# Minibinder design against a Paenibacillus DUF7674 family protein

The target was a DUF7674 family protein from Paenibacillus.

Target sequence: MIQKEQVMDMIIKACLSYKNRYSIYLKDNYEVGEERLLYVDITDFIDHMFERYQKRCIEELDKVFDCIEELHLNGDDYVKEWATIGFLEIFRTNYYERILSLMNLIFI

Starting binder sequence: EERERYEAFMRLIERIDSEEARKVARLAAALLKFAMTTDDPILREIALSRFDRRMDELEELLQ

Folding the sequences together gives this model.
């Protein structure tokens, strides 16, 4: 079964464009030896996905969905939940909320 | 079309008889929910396409 510690390596393989941003994110948000919080980390990845989508760079979407589906099918209970309730729900919700926030800034 | 997909899915899950089929069905349900609740047509099409592939897989498991 896929475990929590394997998730981000698989994400990076599916979305190579996130690799450098992820390295910076880790330096900025964690100390050496600090426990990783995947439900917190996921938001930086989703922000990256949203930024790529706004630039019409959508070629990685299929590979990311392949990865998320693999995590759901072959992950332990934590990883399965992270893939669906964590990623799919947050990605859908966060994308919509960011569009609304941008519209509010422009039109207020 | 999402309604037709939902109705086909509901009919198929009545036949589930294995843990392997149940896992695929749960994934298909999550993909369909994503597709039915997103406002983005590109994301919807991607999720629906992946739902259809998992429906095919589910039908093979039930054969």

All structures and rankings here come from computed predictions of the interface, not from measurements of binding.

## 1. T38I and I46M

This variant ranked far higher than the starting binder. In the binder's loop, T38 had only grazed target R92, whereas I38 packed against R92 and Y95. On binder helix 3, M46 kept isoleucine's contacts with target L61 and F65 and also reached D62. More nonpolar surface in the loop and a longer, flexible side chain on the helix could both have improved the fit, but their effects were not separated. The variant became the template, the best design so far and the base for further mutations.

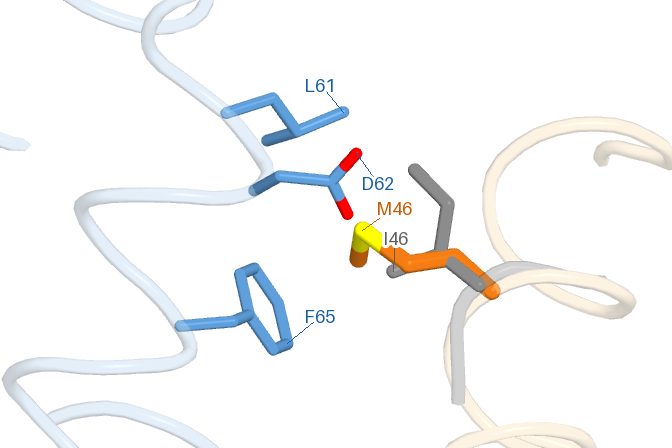
Binder mutation I46M beside target L61, D62 and F65, with the old side chain in gray, the new one in orange and target residues in blue. Dashes in these pictures mark polar contacts in a single prediction; the text counts only contacts that most of the models share.

## 2. K33H

K33H left the ranking essentially unchanged. On binder helix 2, lysine had formed a salt bridge with target E89 but also sat near the like charge of R92. Histidine, mostly uncharged, hydrogen-bonded to E89 instead. Relief from repulsion may have offset the lost bridge. The template kept K33.

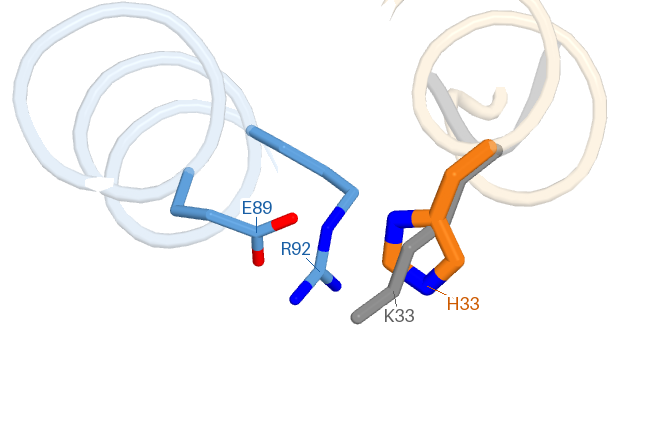
Binder mutation K33H with target E89 and R92.

## 3. I38Y and I42F

The pair ranked far lower than the template. Binder I38 had packed on target R92 and Y95, while I42, on helix 3, had lightly brushed Y53. With aromatic rings at both positions, the binder could not be placed with confidence, so no contacts explained the drop or singled out either mutation. Both were discarded.

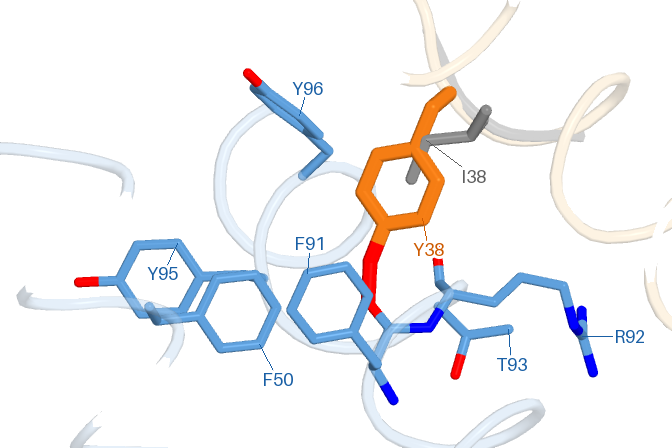
Binder mutation I38Y with target F50, F91, R92, T93, Y95 and Y96.

## 4. R50E

Reversing this charge put the variant far lower. From binder helix 3, R50 had formed salt bridges with target D62, D66 and E69, hydrogen-bonded to the D62 backbone and packed on F65 and E69. The glutamate variant had no reliable pose. A negative side chain facing this acidic cluster would be expected to turn attraction into repulsion, and R50 stayed.

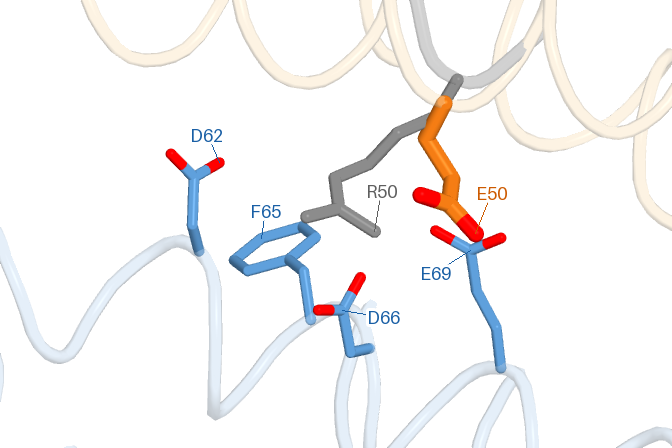
Binder mutation R50E, laid onto the earlier design's pose, with target D62, F65, D66 and E69.

## 5. A30Y and I38T

Together these mutations ranked far lower. On binder helix 2, Y30 packed on target T84 just as alanine had, gaining no new partner for its bulk. Returning position 38 to threonine removed the loop's packing there against target R92 and Y95. That loss, crowding by the tyrosine, or both could have been responsible. Neither mutation was kept.

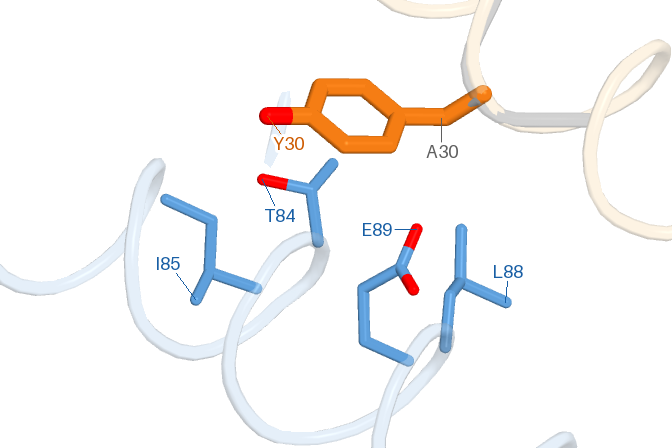
Binder mutation A30Y with target T84, I85, L88 and E89.

## 6. K23M and F34S

This helix 2 variant also ranked far lower. Binder M23 preserved lysine's backbone hydrogen bond to target H72 and its packing on K80, while removing a like-charge pairing. At position 34, phenylalanine had nestled among target F65, L88, F91 and R92, but serine only skimmed L88 and R92. Emptying that largely hydrophobic site was the likelier cause, although it was not tested alone. The template stood.

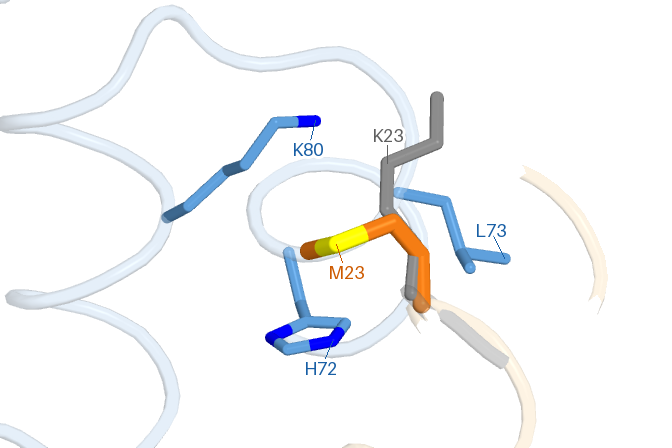
Binder mutation K23M with target H72, L73 and K80.

## 7. L43F

With L43F, the ranking stayed about level. On binder helix 3, phenylalanine retained leucine's contacts with target Y53, L61, F91 and Y95 and added F65. Elsewhere, binder R53 gained salt bridges to target D66 and E69. The added contacts brought no clear benefit, suggesting that leucine already filled the site adequately, and L43 was retained.

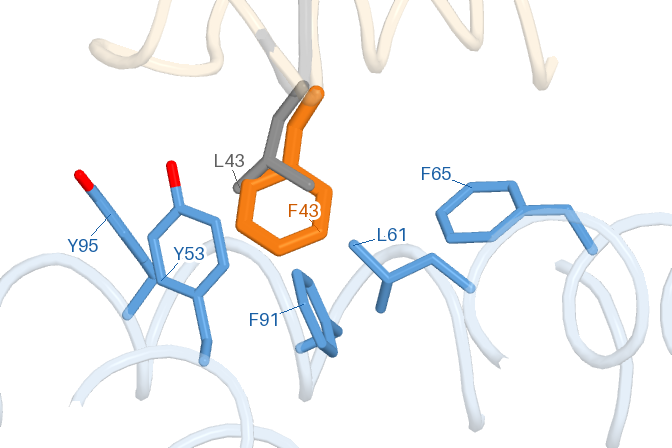
Binder mutation L43F with target Y53, L61, F65, F91 and Y95.

## 8. R50I and R54K

These helix 3 mutations sent the ranking far lower. Binder R50 had engaged target D62, D66 and E69, and R54 had also paired with E69. The variant lacked a dependable pose. Since lysine preserved the charge at 54, removing it at 50 seemed the likelier problem, consistent with R50E, though the pair left this unproven. Both were dropped.

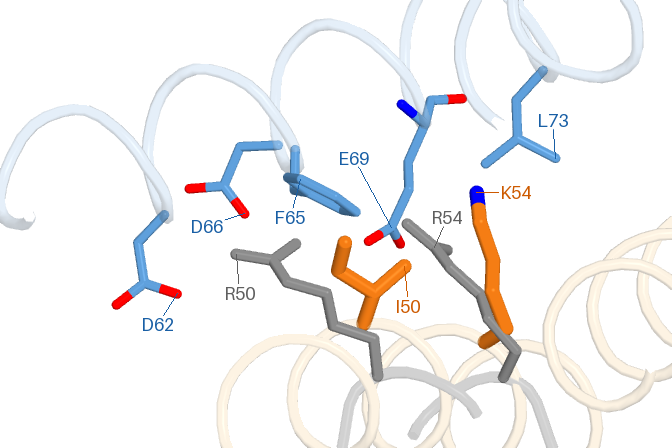
Binder mutations R50I and R54K, laid onto the earlier design's pose, with target D62, F65, D66, E69 and L73.

## 9. L27I

L27I ranked lower than the template. On binder helix 2, isoleucine still packed on target E69 and H72 but lost leucine's contact with L73. Binder L31 gained contact with E69, while K23 lost its backbone hydrogen bond to H72. Isoleucine branches closer to the backbone than leucine, and that shape probably fitted this surface less well despite equal size. Leucine stayed.

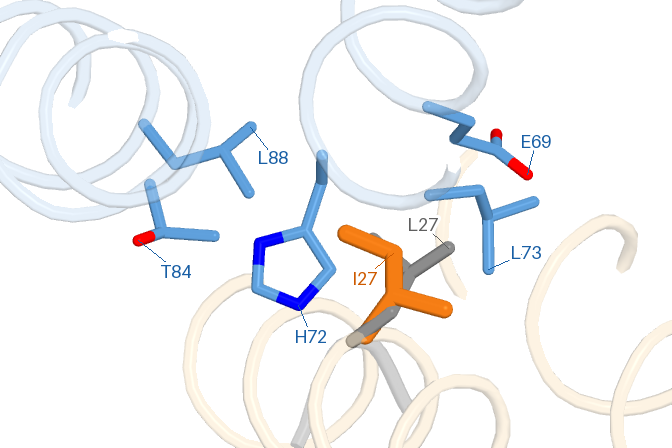
Binder mutation L27I with target E69, H72, L73, T84 and L88.

## 10. T37I

The T37I variant ranked far lower. At the end of binder helix 2, threonine had hydrogen-bonded to and packed on target R92, whereas isoleucine made no consistent contact. The pose shifted, and the binder lost A30's packing on target T84, K33's packing on E89 and D40's hydrogen bond to Y95. A small, polar side chain here apparently helped seat the binder, and the template kept it.

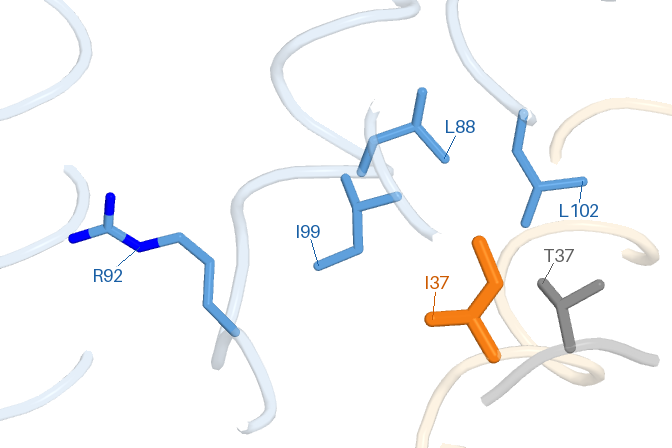
Binder mutation T37I with target L88, R92, I99 and L102.

## 11. R26E

R26E ranked higher than the template. On binder helix 2, arginine had made only glancing contact with target H72, while glutamate formed a salt bridge with K80. Binder K23 no longer sat against the like charge of K80, and T37 gained a backbone hydrogen bond to target Y96. Better charge matching around K80 was the most plausible explanation. This variant became the template.

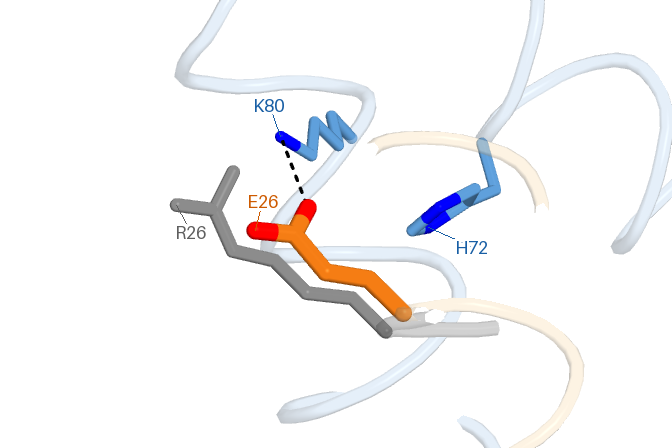
Binder mutation R26E with target H72 and K80.

## 12. F34M and L43F

This combination ranked about even with the new template. Binder M34 held on to target F65, L88 and F91 but lost R92, against which binder K33 and I38 now packed. F43 added target Y53 to leucine's contacts with L61, F91 and Y95. Methionine seemed to supply enough hydrophobic bulk at 34, though F43 may have compensated. Neither mutation was carried forward.

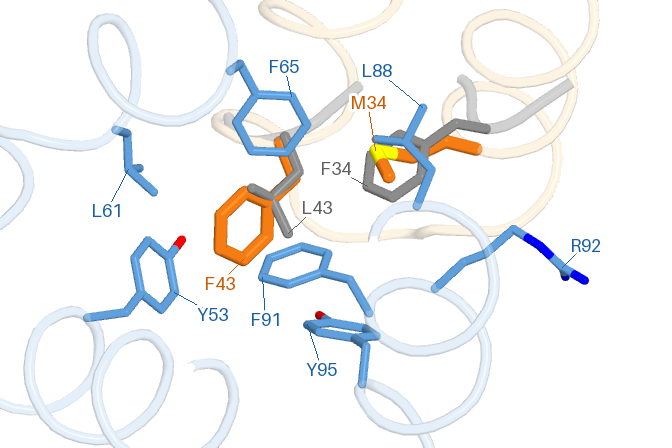
Binder mutations L43F and F34M with target Y53, L61, F65, L88, F91, R92 and Y95.

## 13. D40T and M46T

Introducing both threonines left the variant far lower. In the binder loop, T40 still packed on target Y53 and Y95, but hydrogen-bonded to Y95 where aspartate had bonded to Y53. On helix 3, T46 touched target L61 and F65 but no longer reached D62. Losing the carboxylate or placing a short, polar side chain against hydrophobic residues could each have hurt. The template was unchanged.

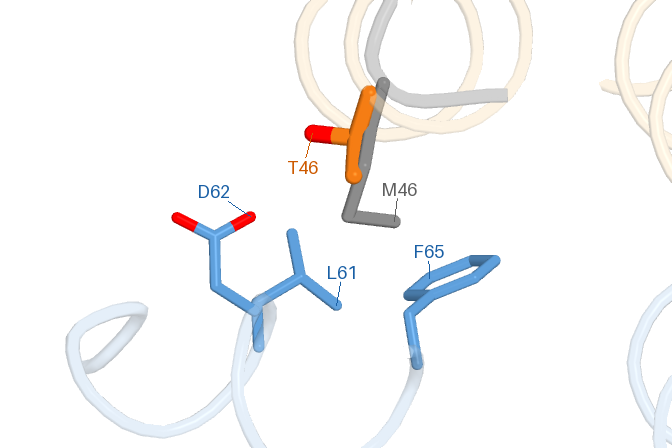
Binder mutation M46T with target L61, D62 and F65.

## 14. D39N and I42V

The ranking was roughly unchanged by this pair. Binder N39, in the loop, lost aspartate's backbone hydrogen bond to target Y96 and only brushed Y95 and Y96. V42 largely withdrew from target Y53, although binder L43 picked up that contact. The interactions lost therefore appeared dispensable or replaceable. The template kept D39 and I42.

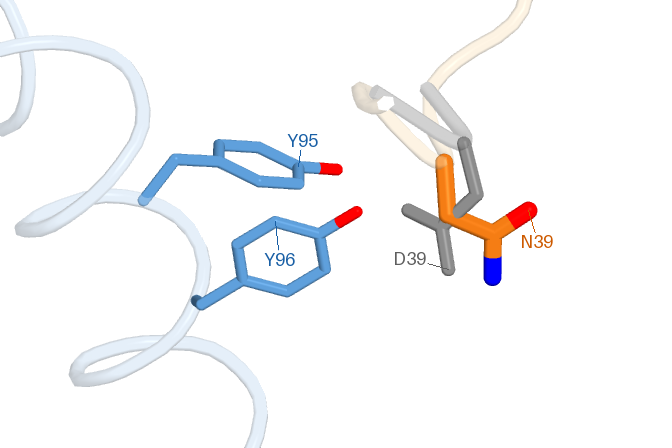
Binder mutation D39N with target Y95 and Y96.

## 15. I38Y and I42A

Here the variant ranked far lower. Binder Y38 packed on target F91 and R92 instead of Y95, and A42 lost contact with Y53. Binder T37 also lost its backbone hydrogen bond to target Y96, and D40 its packing on Y95. Both variants containing Y38 had fared poorly, suggesting that the ring disturbed the loop, but each also altered position 42. Neither mutation was adopted.

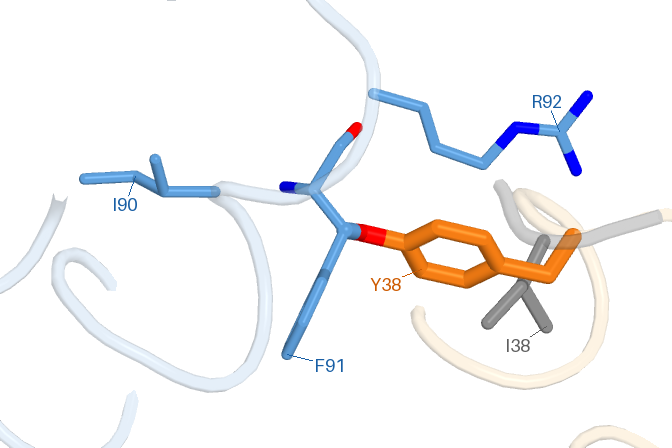
Binder mutation I38Y, with the old binder laid onto the new pose, beside target I90, F91 and R92.

## 16. I42F and R50K

This helix 3 pair ranked higher and became the template. Binder F42 extended isoleucine's packing on target Y53 to I58 and L61. K50 reproduced arginine's contacts, including the salt bridges to target D62, D66 and E69. The broader hydrophobic contact was a plausible source of the gain, though neither mutation was isolated. F42's presence here also pointed toward Y38 as the difficulty in variant 3.

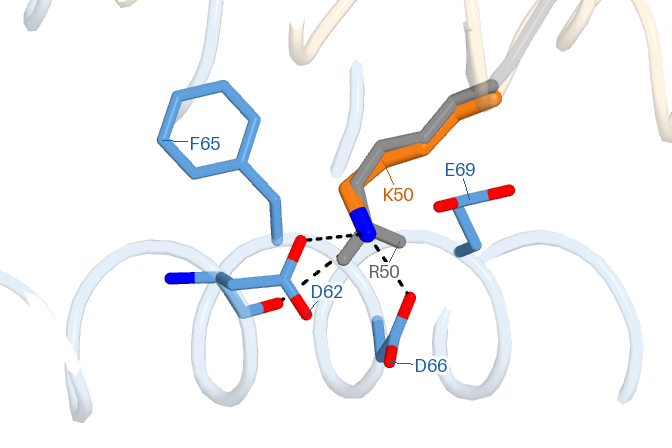
Binder mutation R50K with target D62, F65, D66 and E69.

## The final design

Variant 16 was the best overall. Carrying R26E, T38I, I42F, I46M and R50K, it ranked far higher than the starting binder, and its interface was predicted with confidence.

Final binder sequence: EERERYEAFMRLIERIDSEEARKVAELAAALLKFAMTIDDPFLREMALSKFDRRMDELEELLQ

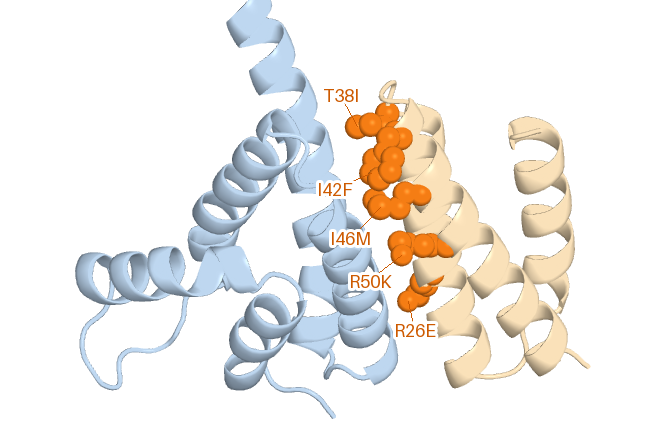
The final complex, with the target in pale blue, the binder in pale orange and side chains that differ from the start as orange spheres.

## What the predictions favored

At the center, the predictions favored large hydrophobic side chains on the binder: phenylalanine or possibly methionine at 34 against target F65, L88 and F91, and leucine or phenylalanine at 43 against Y53, L61, F91 and Y95. Binder F42 and M46 extended this surface in the best design, while position 27 preferred leucine to isoleucine beside target L73.

Charges were best matched locally. Binder position 50 favored lysine or arginine facing target D62, D66 and E69, with binder R53 and R54 adding salt bridges nearby. Target K80 favored glutamate at binder position 26.

Around the binder loop, the best design combined a small, polar T37, an I38 packed on target Y95 and a D40 hydrogen-bonded to Y53.

The clearest things to avoid were glutamate at binder position 50 and isoleucine at 37 or 27. Paired mutations gave less direct warnings against tyrosine at 30 or 38, serine at 34, threonine at 38, 40 or 46, alanine at 42 and isoleucine at 50.